# Side-chain replacements in an antibody Fv against a fish chemokine-like protein

An arginine, flanked on its strand by a lysine and a phenylalanine, marks a basic and aromatic site on the target, a chemokine interleukin-8-like domain-containing protein from Percomorphaceae. All structures and outcomes here are computed predictions, untested by experiment.

Target: MKATVGLLLLLLTVYCWAAGRKSVTPGECCFHFFTGRIPVNNIVSVTKTHSDCLEKGFVVHTAKGKRFCVGHSVTWAQDAFNKEQNSD

Starting Fv: VH: EVQLVESGGGVVQPGRSLRLSCAASGFTLSYFDLHWVRQAPGKGPEWVAVIWIDGSRTHSADSVKGRFTISRDNSFNTLYLQMNSLGPEDTAVYYCARDPGSIDSPGGDSFLDFWGQGTLVTVSS VL: QSVLTQPPSVSGAPGQRVTISCTGSSSNIGAGYYVHWYQQLPGRAPKLLIFDDDYWQSGVPDRFSGSKSGTSASLAITGLQTEDEAYYYCQSSLGSGGEIVFGGGTKVTVL

Numbering is sequential along each chain. Replacements are always in the antibody, and each variant is made from the incumbent, the best design so far.

## Heavy-chain S102F/D104S

Heavy-chain S102 rests against target K66 and F68, and heavy-chain D104 forms a salt bridge with target R67. The variant seems, in the model, to bind about as strongly as the incumbent and is not kept. The phenylalanine contacts only target F68, and the salt bridge disappears. Either that bridge is dispensable here or aromatic packing compensates.

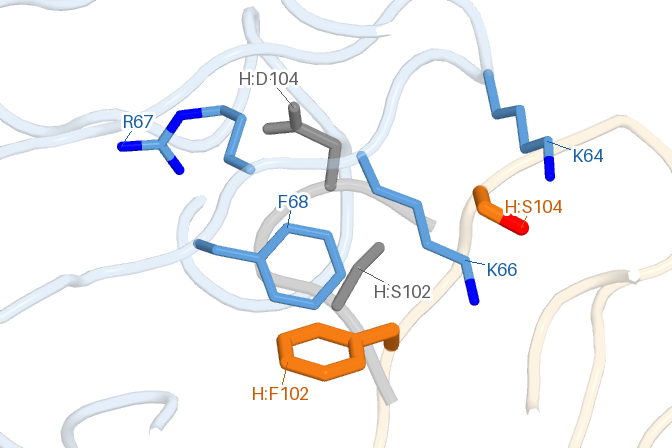
Heavy-chain S102F/D104S near target K66, R67 and F68, with old side chains gray, new ones orange and target residues blue. Here and below, any dashes link polar atoms that lie close in one sampled model; the description keeps to bonds found in a majority of the models.

## Light-chain D52T/Y55R

Light-chain D52 pairs with target K66, while light-chain Y55 covers target I38, P39, K64 and F68 and hydrogen-bonds to N42 and T62. The change is predicted to hurt binding greatly. No reliable pose emerges. Removing an acid and adding a base plausibly disfavors approach to the target's lysines.

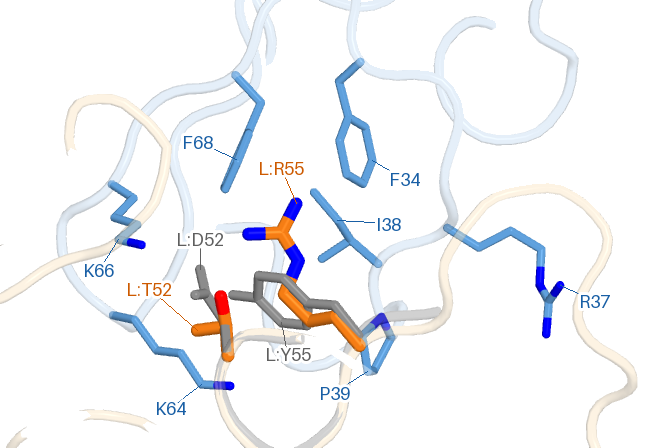
Light-chain D52T/Y55R, overlaid on the earlier pose, near target I38, K64 and K66.

## Heavy-chain F32H/S102Q and light-chain W56D

Heavy-chain F32 touches target H32, and heavy-chain S102 touches target K66 and F68. Light-chain W56 lies against target R37 and P39, pairing backbones with the former. Against the incumbent, the variant is expected to bind far more weakly. It cannot be placed confidently, though losing two hydrophobic aromatic side chains is a plausible cause.

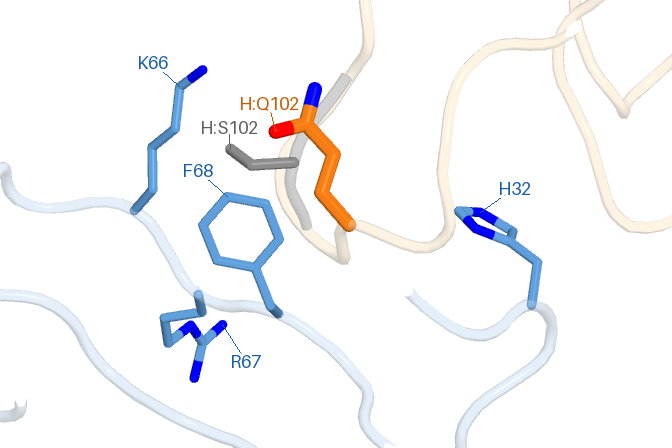
Heavy-chain S102Q near target K66, R67 and F68.

## Heavy-chain Y31R/F111L/D113S

Heavy-chain Y31 contacts target F31, while the other two positions lack steady partners. The computed verdict is unchanged binding, and the incumbent stays. The arginine hydrogen-bonds to target H32, perhaps offsetting packing lost at heavy-chain F32, S102 and I103.

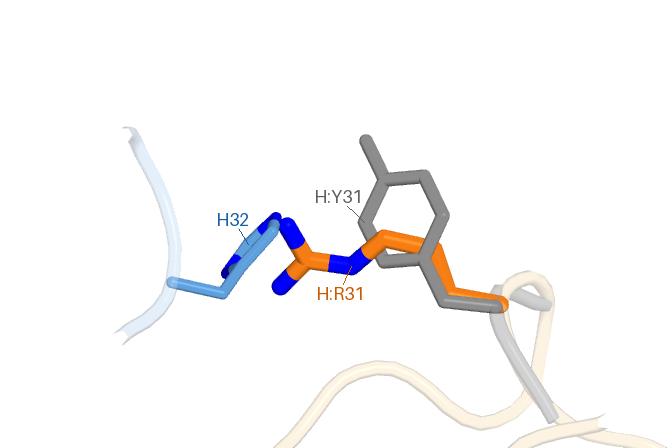
Heavy-chain Y31R beside target H32.

## Heavy-chain G108R and light-chain Y55G

Heavy-chain G108 makes no lasting contact, whereas light-chain Y55 spans the patch around target I38 and P39. Versus the incumbent, this variant is predicted to be the stronger binder, and both replacements carry forward.

The arginine hydrogen-bonds to the backbone of target G65, and the new glycine only grazes target R37 and P39. Some light-chain bonds to target K64 and R37 lapse, but heavy-chain S102 and D109 gain hydrogen bonds to target R67 and K66, respectively, and heavy-chain P100 reaches target F34. Closer engagement of CDR-H3 may outweigh the lost tyrosine contacts.

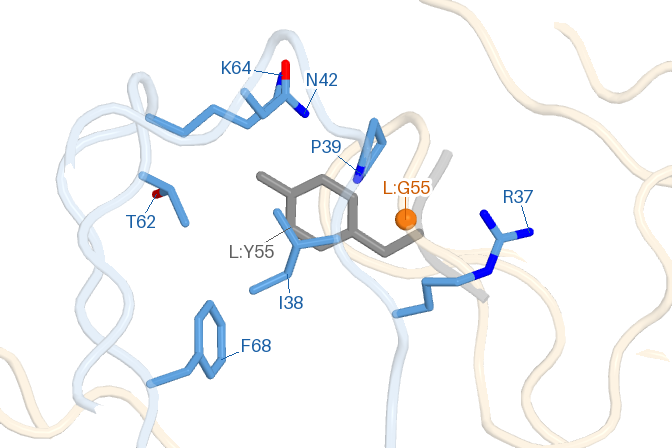
Light-chain Y55G near target I38, P39, N42 and T62.

## Heavy-chain S102D and light-chain D52N

Heavy-chain S102 now hydrogen-bonds to the backbone of target R67, and light-chain D52 retains its salt bridge to target K66. For modelled binding, the pair is very harmful. The pose becomes uncertain, suggesting that an acid added on the heavy chain cannot stand in for the one removed.

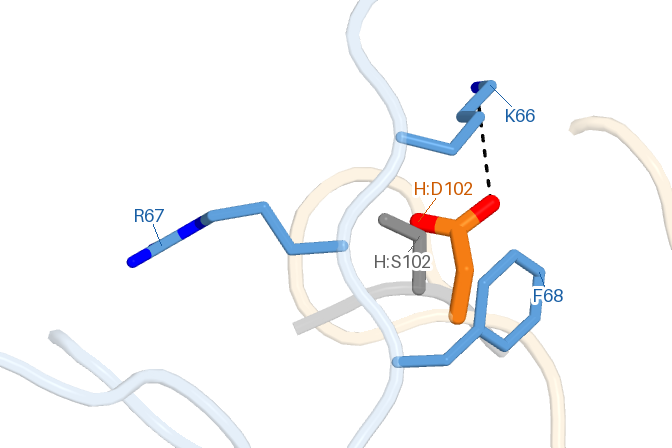
Heavy-chain S102D near target K66, R67 and F68.

## Heavy-chain Y31H/S102Y

Heavy-chain Y31 contacts target F31 and H32, and heavy-chain S102 contacts target K66 and R67. It seems from the prediction that the variant binds less strongly than the incumbent. The histidine retains only target F31, the new tyrosine hydrogen-bonds to target K66, and heavy-chain I103 trades target F68 for V59. The new bond probably fails to repay those lost to target H32 and R67.

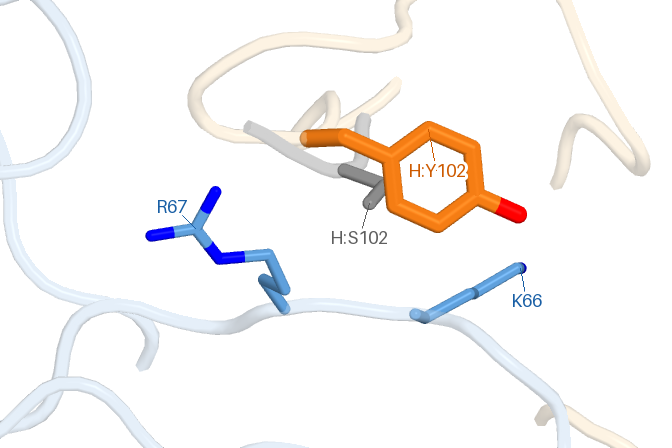
Heavy-chain S102Y beside target K66 and R67.

## Heavy-chain F32K/P100L and light-chain S58N

The original residues touch target H32, F34 and T35, respectively. The change sharply reduces predicted binding. Each new residue keeps the same partner, so direct contacts explain little. Losses elsewhere, including the bond from heavy-chain S102 to target R67, may contribute.

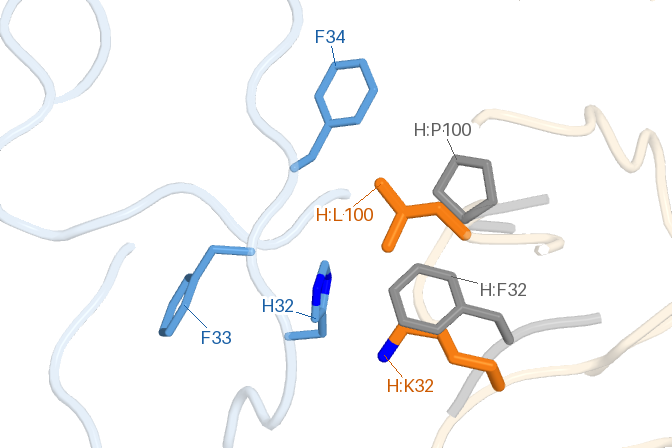
Heavy-chain F32K/P100L near target H32, F33 and F34.

## Heavy-chain G101L and light-chain Y34N

Heavy-chain G101 brushes target F68, while light-chain Y34 contacts target K64 and K66 and bonds to the former's backbone. Compared with the incumbent, the variant is modelled to bind tighter and takes its place. The leucine finds no steady partner, the asparagine touches target K64, and heavy-chain D109 gains packing against target K66. Removing the ring may improve access to that lysine, but neither replacement is tested alone.

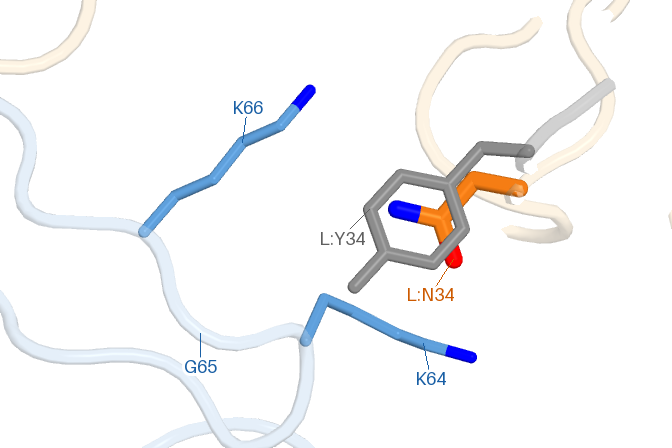
Light-chain Y34N near target K64, G65 and K66.

## Heavy-chain Y31Q/I103Y

Heavy-chain Y31 meets target F31 and H32, and heavy-chain I103 lies along target V59, R67 and C69. The predicted verdict is unchanged binding, so neither replacement is kept. Both new residues make only glancing contact. A new salt bridge from heavy-chain D109 to target K66 may compensate.

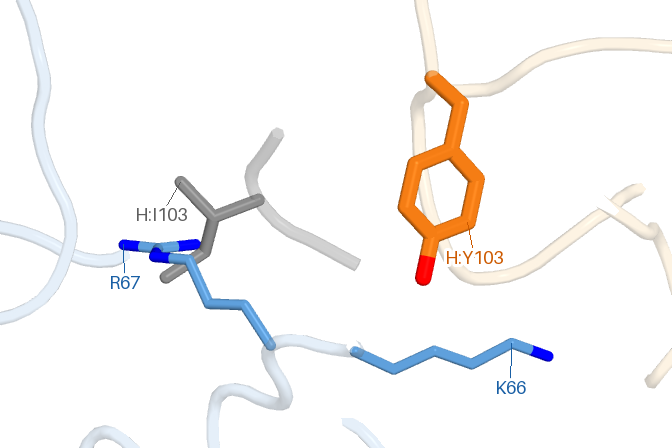
Heavy-chain I103Y beside target K66 and R67.

## Light-chain N34E/F51D

Light-chain N34 touches target K64, and light-chain F51, a framework residue, sits against target F34, G36, R37 and I38. The variant is expected to be a much weaker binder than the incumbent. No dependable pose results. Although acids complement the site's charge, a carboxylate probably suits this largely nonpolar patch poorly.

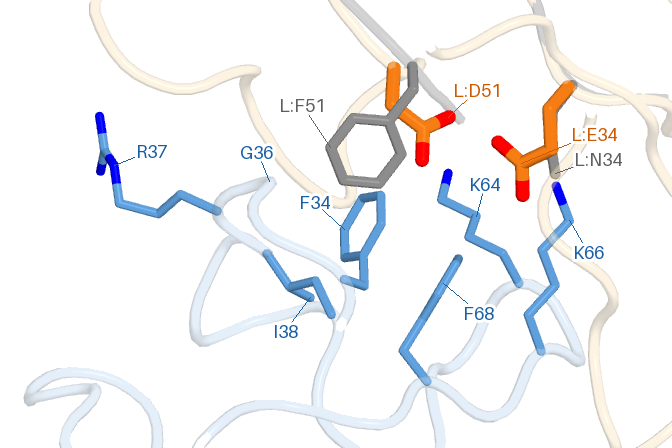
Light-chain N34E/F51D, overlaid on the earlier pose, near target F34, I38 and K64.

## Light-chain F51L/D54N

Light-chain F51 occupies the patch beside target F34, and light-chain D54 hydrogen-bonds to target N42. For computed binding, these replacements are very harmful, again leaving the pose unresolved. Leucine preserves hydrophobicity, so the ring's size and flatness may matter, although the lost charge could also be responsible.

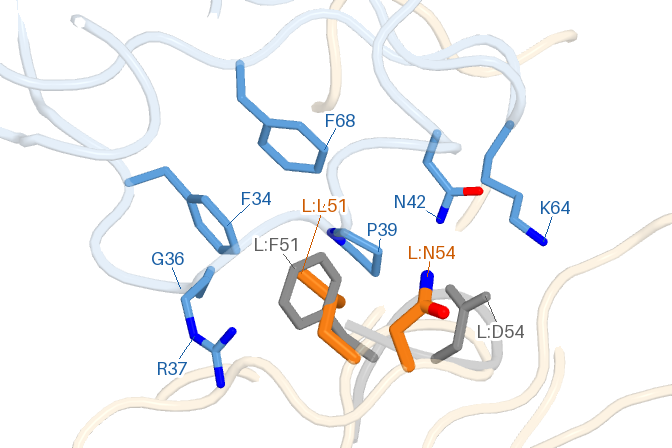
Light-chain F51L/D54N, overlaid on the earlier pose, near target F34, R37 and N42.

## Heavy-chain P100V/S102V and light-chain Q57A

Heavy-chain P100 contacts target F34, heavy-chain S102 contacts target K66, and light-chain Q57 skims target G36. The variant appears in the model to bind more strongly and becomes the incumbent.

The pose shifts. Heavy-chain V100 keeps target F34, heavy-chain V102 spans target K66 and F68, and the alanine remains peripheral. Heavy-chain D104 now pairs backbones with target R67, while heavy-chain L101 and P106 reach target H32 and G65, respectively. Valine favors an extended backbone, which may help align the loop with the target strand.

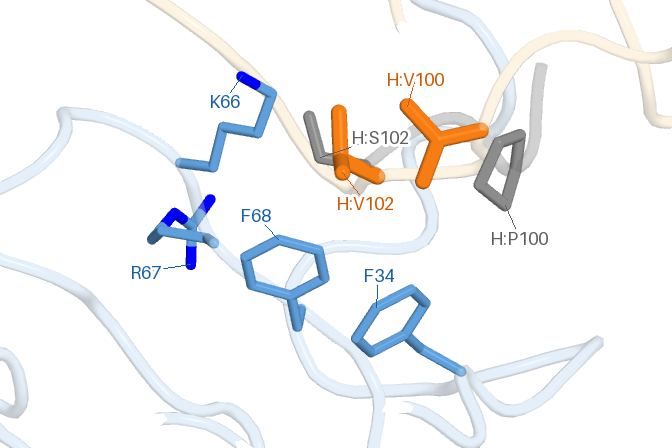
Heavy-chain P100V/S102V near target F34, K66 and F68.

## Heavy-chain D104K and light-chain D53Y

These aspartates form salt bridges with target R67 and K64, respectively. The change hurts predicted binding. Both new residues make only marginal contact, although light-chain D54 picks up target K64. Losing two acids and adding a lysine probably weakens charge complementarity.

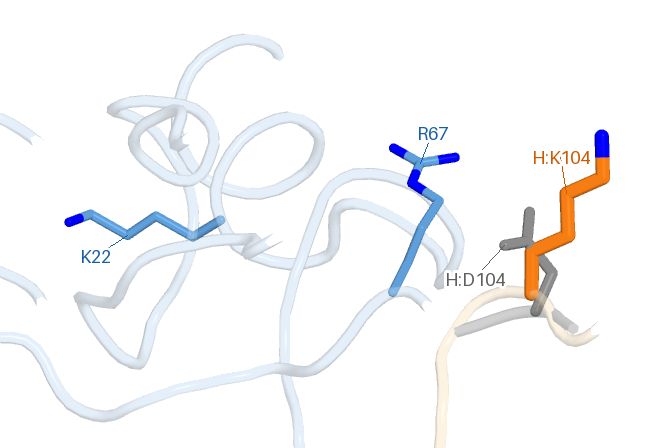
Heavy-chain D104K near target K22 and R67.

## Heavy-chain D33Q/L101F

Heavy-chain D33 has no steady partner, and heavy-chain L101 touches target H32. Variant and incumbent are predicted to bind about equally, so the incumbent remains. The glutamine stays unengaged, while the phenylalanine adds target F31. That gain may be cancelled as heavy-chain D104 loses its backbone pairing and heavy-chain P106 leaves target G65.

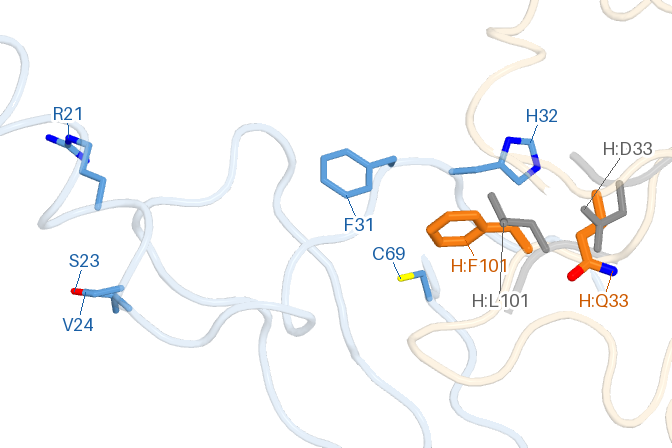
Heavy-chain D33Q/L101F near target F31 and H32.

## Heavy-chain D109N and light-chain D52V

Both aspartates form salt bridges with target K66. The modelled verdict is greatly reduced binding, with no trustworthy pose. Neither new side chain is charged, so the lysine presumably loses both counter-charges.

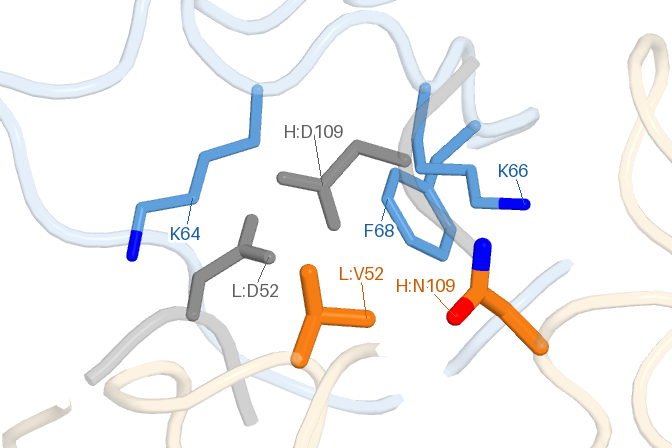
Heavy-chain D109N and light-chain D52V near target K64, K66 and F68.

## Heavy-chain L101G/R108Y

Heavy-chain L101 contacts target H32, and heavy-chain R108 now only grazes target R21. The variant is computed to be about as good a binder as the incumbent and is not adopted. The glycine's backbone hydrogen-bonds to target H32, which heavy-chain Y31 also regains, while the new tyrosine lacks a steady partner. Neither outgoing side chain appears essential in this pose, although both arrived in improved variants.

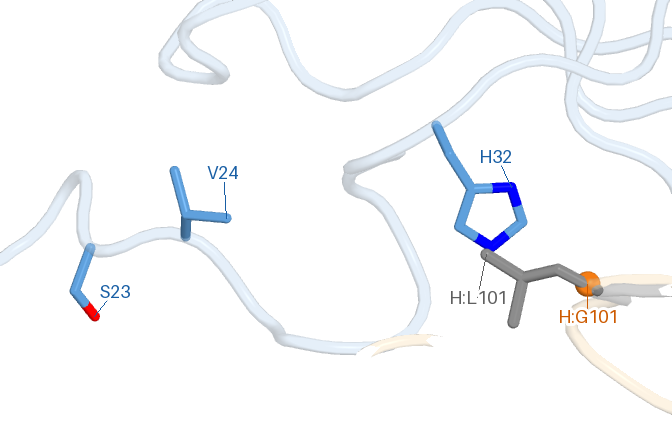
Heavy-chain L101G near target S23, V24 and H32.

## Heavy-chain R98K and light-chain G55Q

Heavy-chain R98 lightly touches target H32, as light-chain G55 does target R37 and P39. For predicted binding, the pair is severely harmful. The lysine makes no steady contact. The glutamine meets target I38 and P39, but heavy-chain D109 loses its backbone bond to target K66, and packing on target H32 and G36 diminishes. Added bulk may displace neighboring contacts, though the lysine could share the blame.

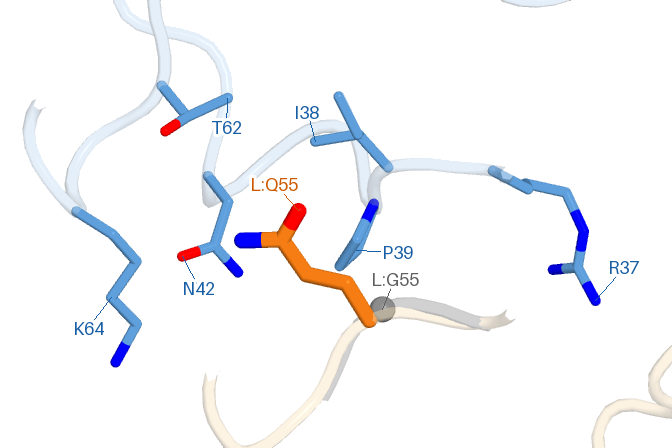
Light-chain G55Q near target R37, I38 and P39.

## The final design and what the predictions favor

The best design carries heavy-chain P100V/G101L/S102V/G108R and light-chain Y34N/Y55G/Q57A. It is predicted to bind far better than the start, with a confidently modelled interface.

Final Fv: VH: EVQLVESGGGVVQPGRSLRLSCAASGFTLSYFDLHWVRQAPGKGPEWVAVIWIDGSRTHSADSVKGRFTISRDNSFNTLYLQMNSLGPEDTAVYYCARDVLVIDSPGRDSFLDFWGQGTLVTVSS VL: QSVLTQPPSVSGAPGQRVTISCTGSSSNIGAGYNVHWYQQLPGRAPKLLIFDDDGWASGVPDRFSGSKSGTSASLAITGLQTEDEAYYYCQSSLGSGGEIVFGGGTKVTVL

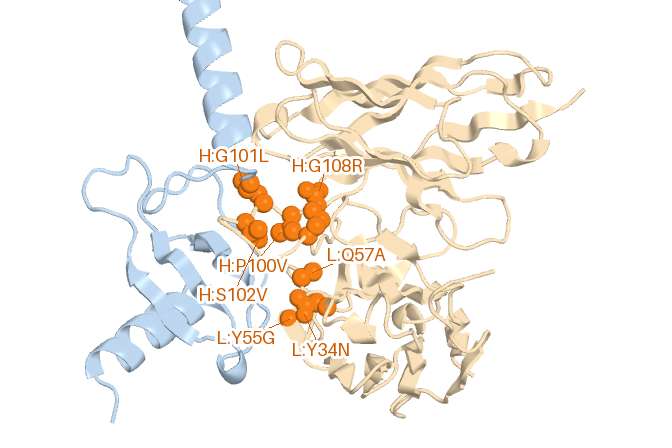
The final complex, with the target pale blue, the antibody pale orange and replaced side chains as orange spheres.

The predictions favor acids facing the target's bases. Light-chain D52 and heavy-chain D109 share target K66, light-chain D53 meets target K64, heavy-chain D104 meets target R67, and light-chain D62 meets target R37. They also favor hydrophobic cover over target F34 and F68, supplied by valines at heavy-chain 100 and 102 and the rings of heavy-chain F111 and light-chain F51. Backbone pairing ties heavy-chain I103 and D104 to target R67, and the aromatic light-chain W56 to target R37. Small residues at light-chain 34 and 55 suit this arrangement, while heavy-chain 101 and 108 tolerate varied side chains.

Because replacements always come in groups, individual assignments remain inferences. Still, every variant that replaces light-chain D52, F51 or W56, or heavy-chain F32, is predicted to bind far worse. The predictions also discourage arginine or glutamine at light-chain 55 and lysine at heavy-chain 104.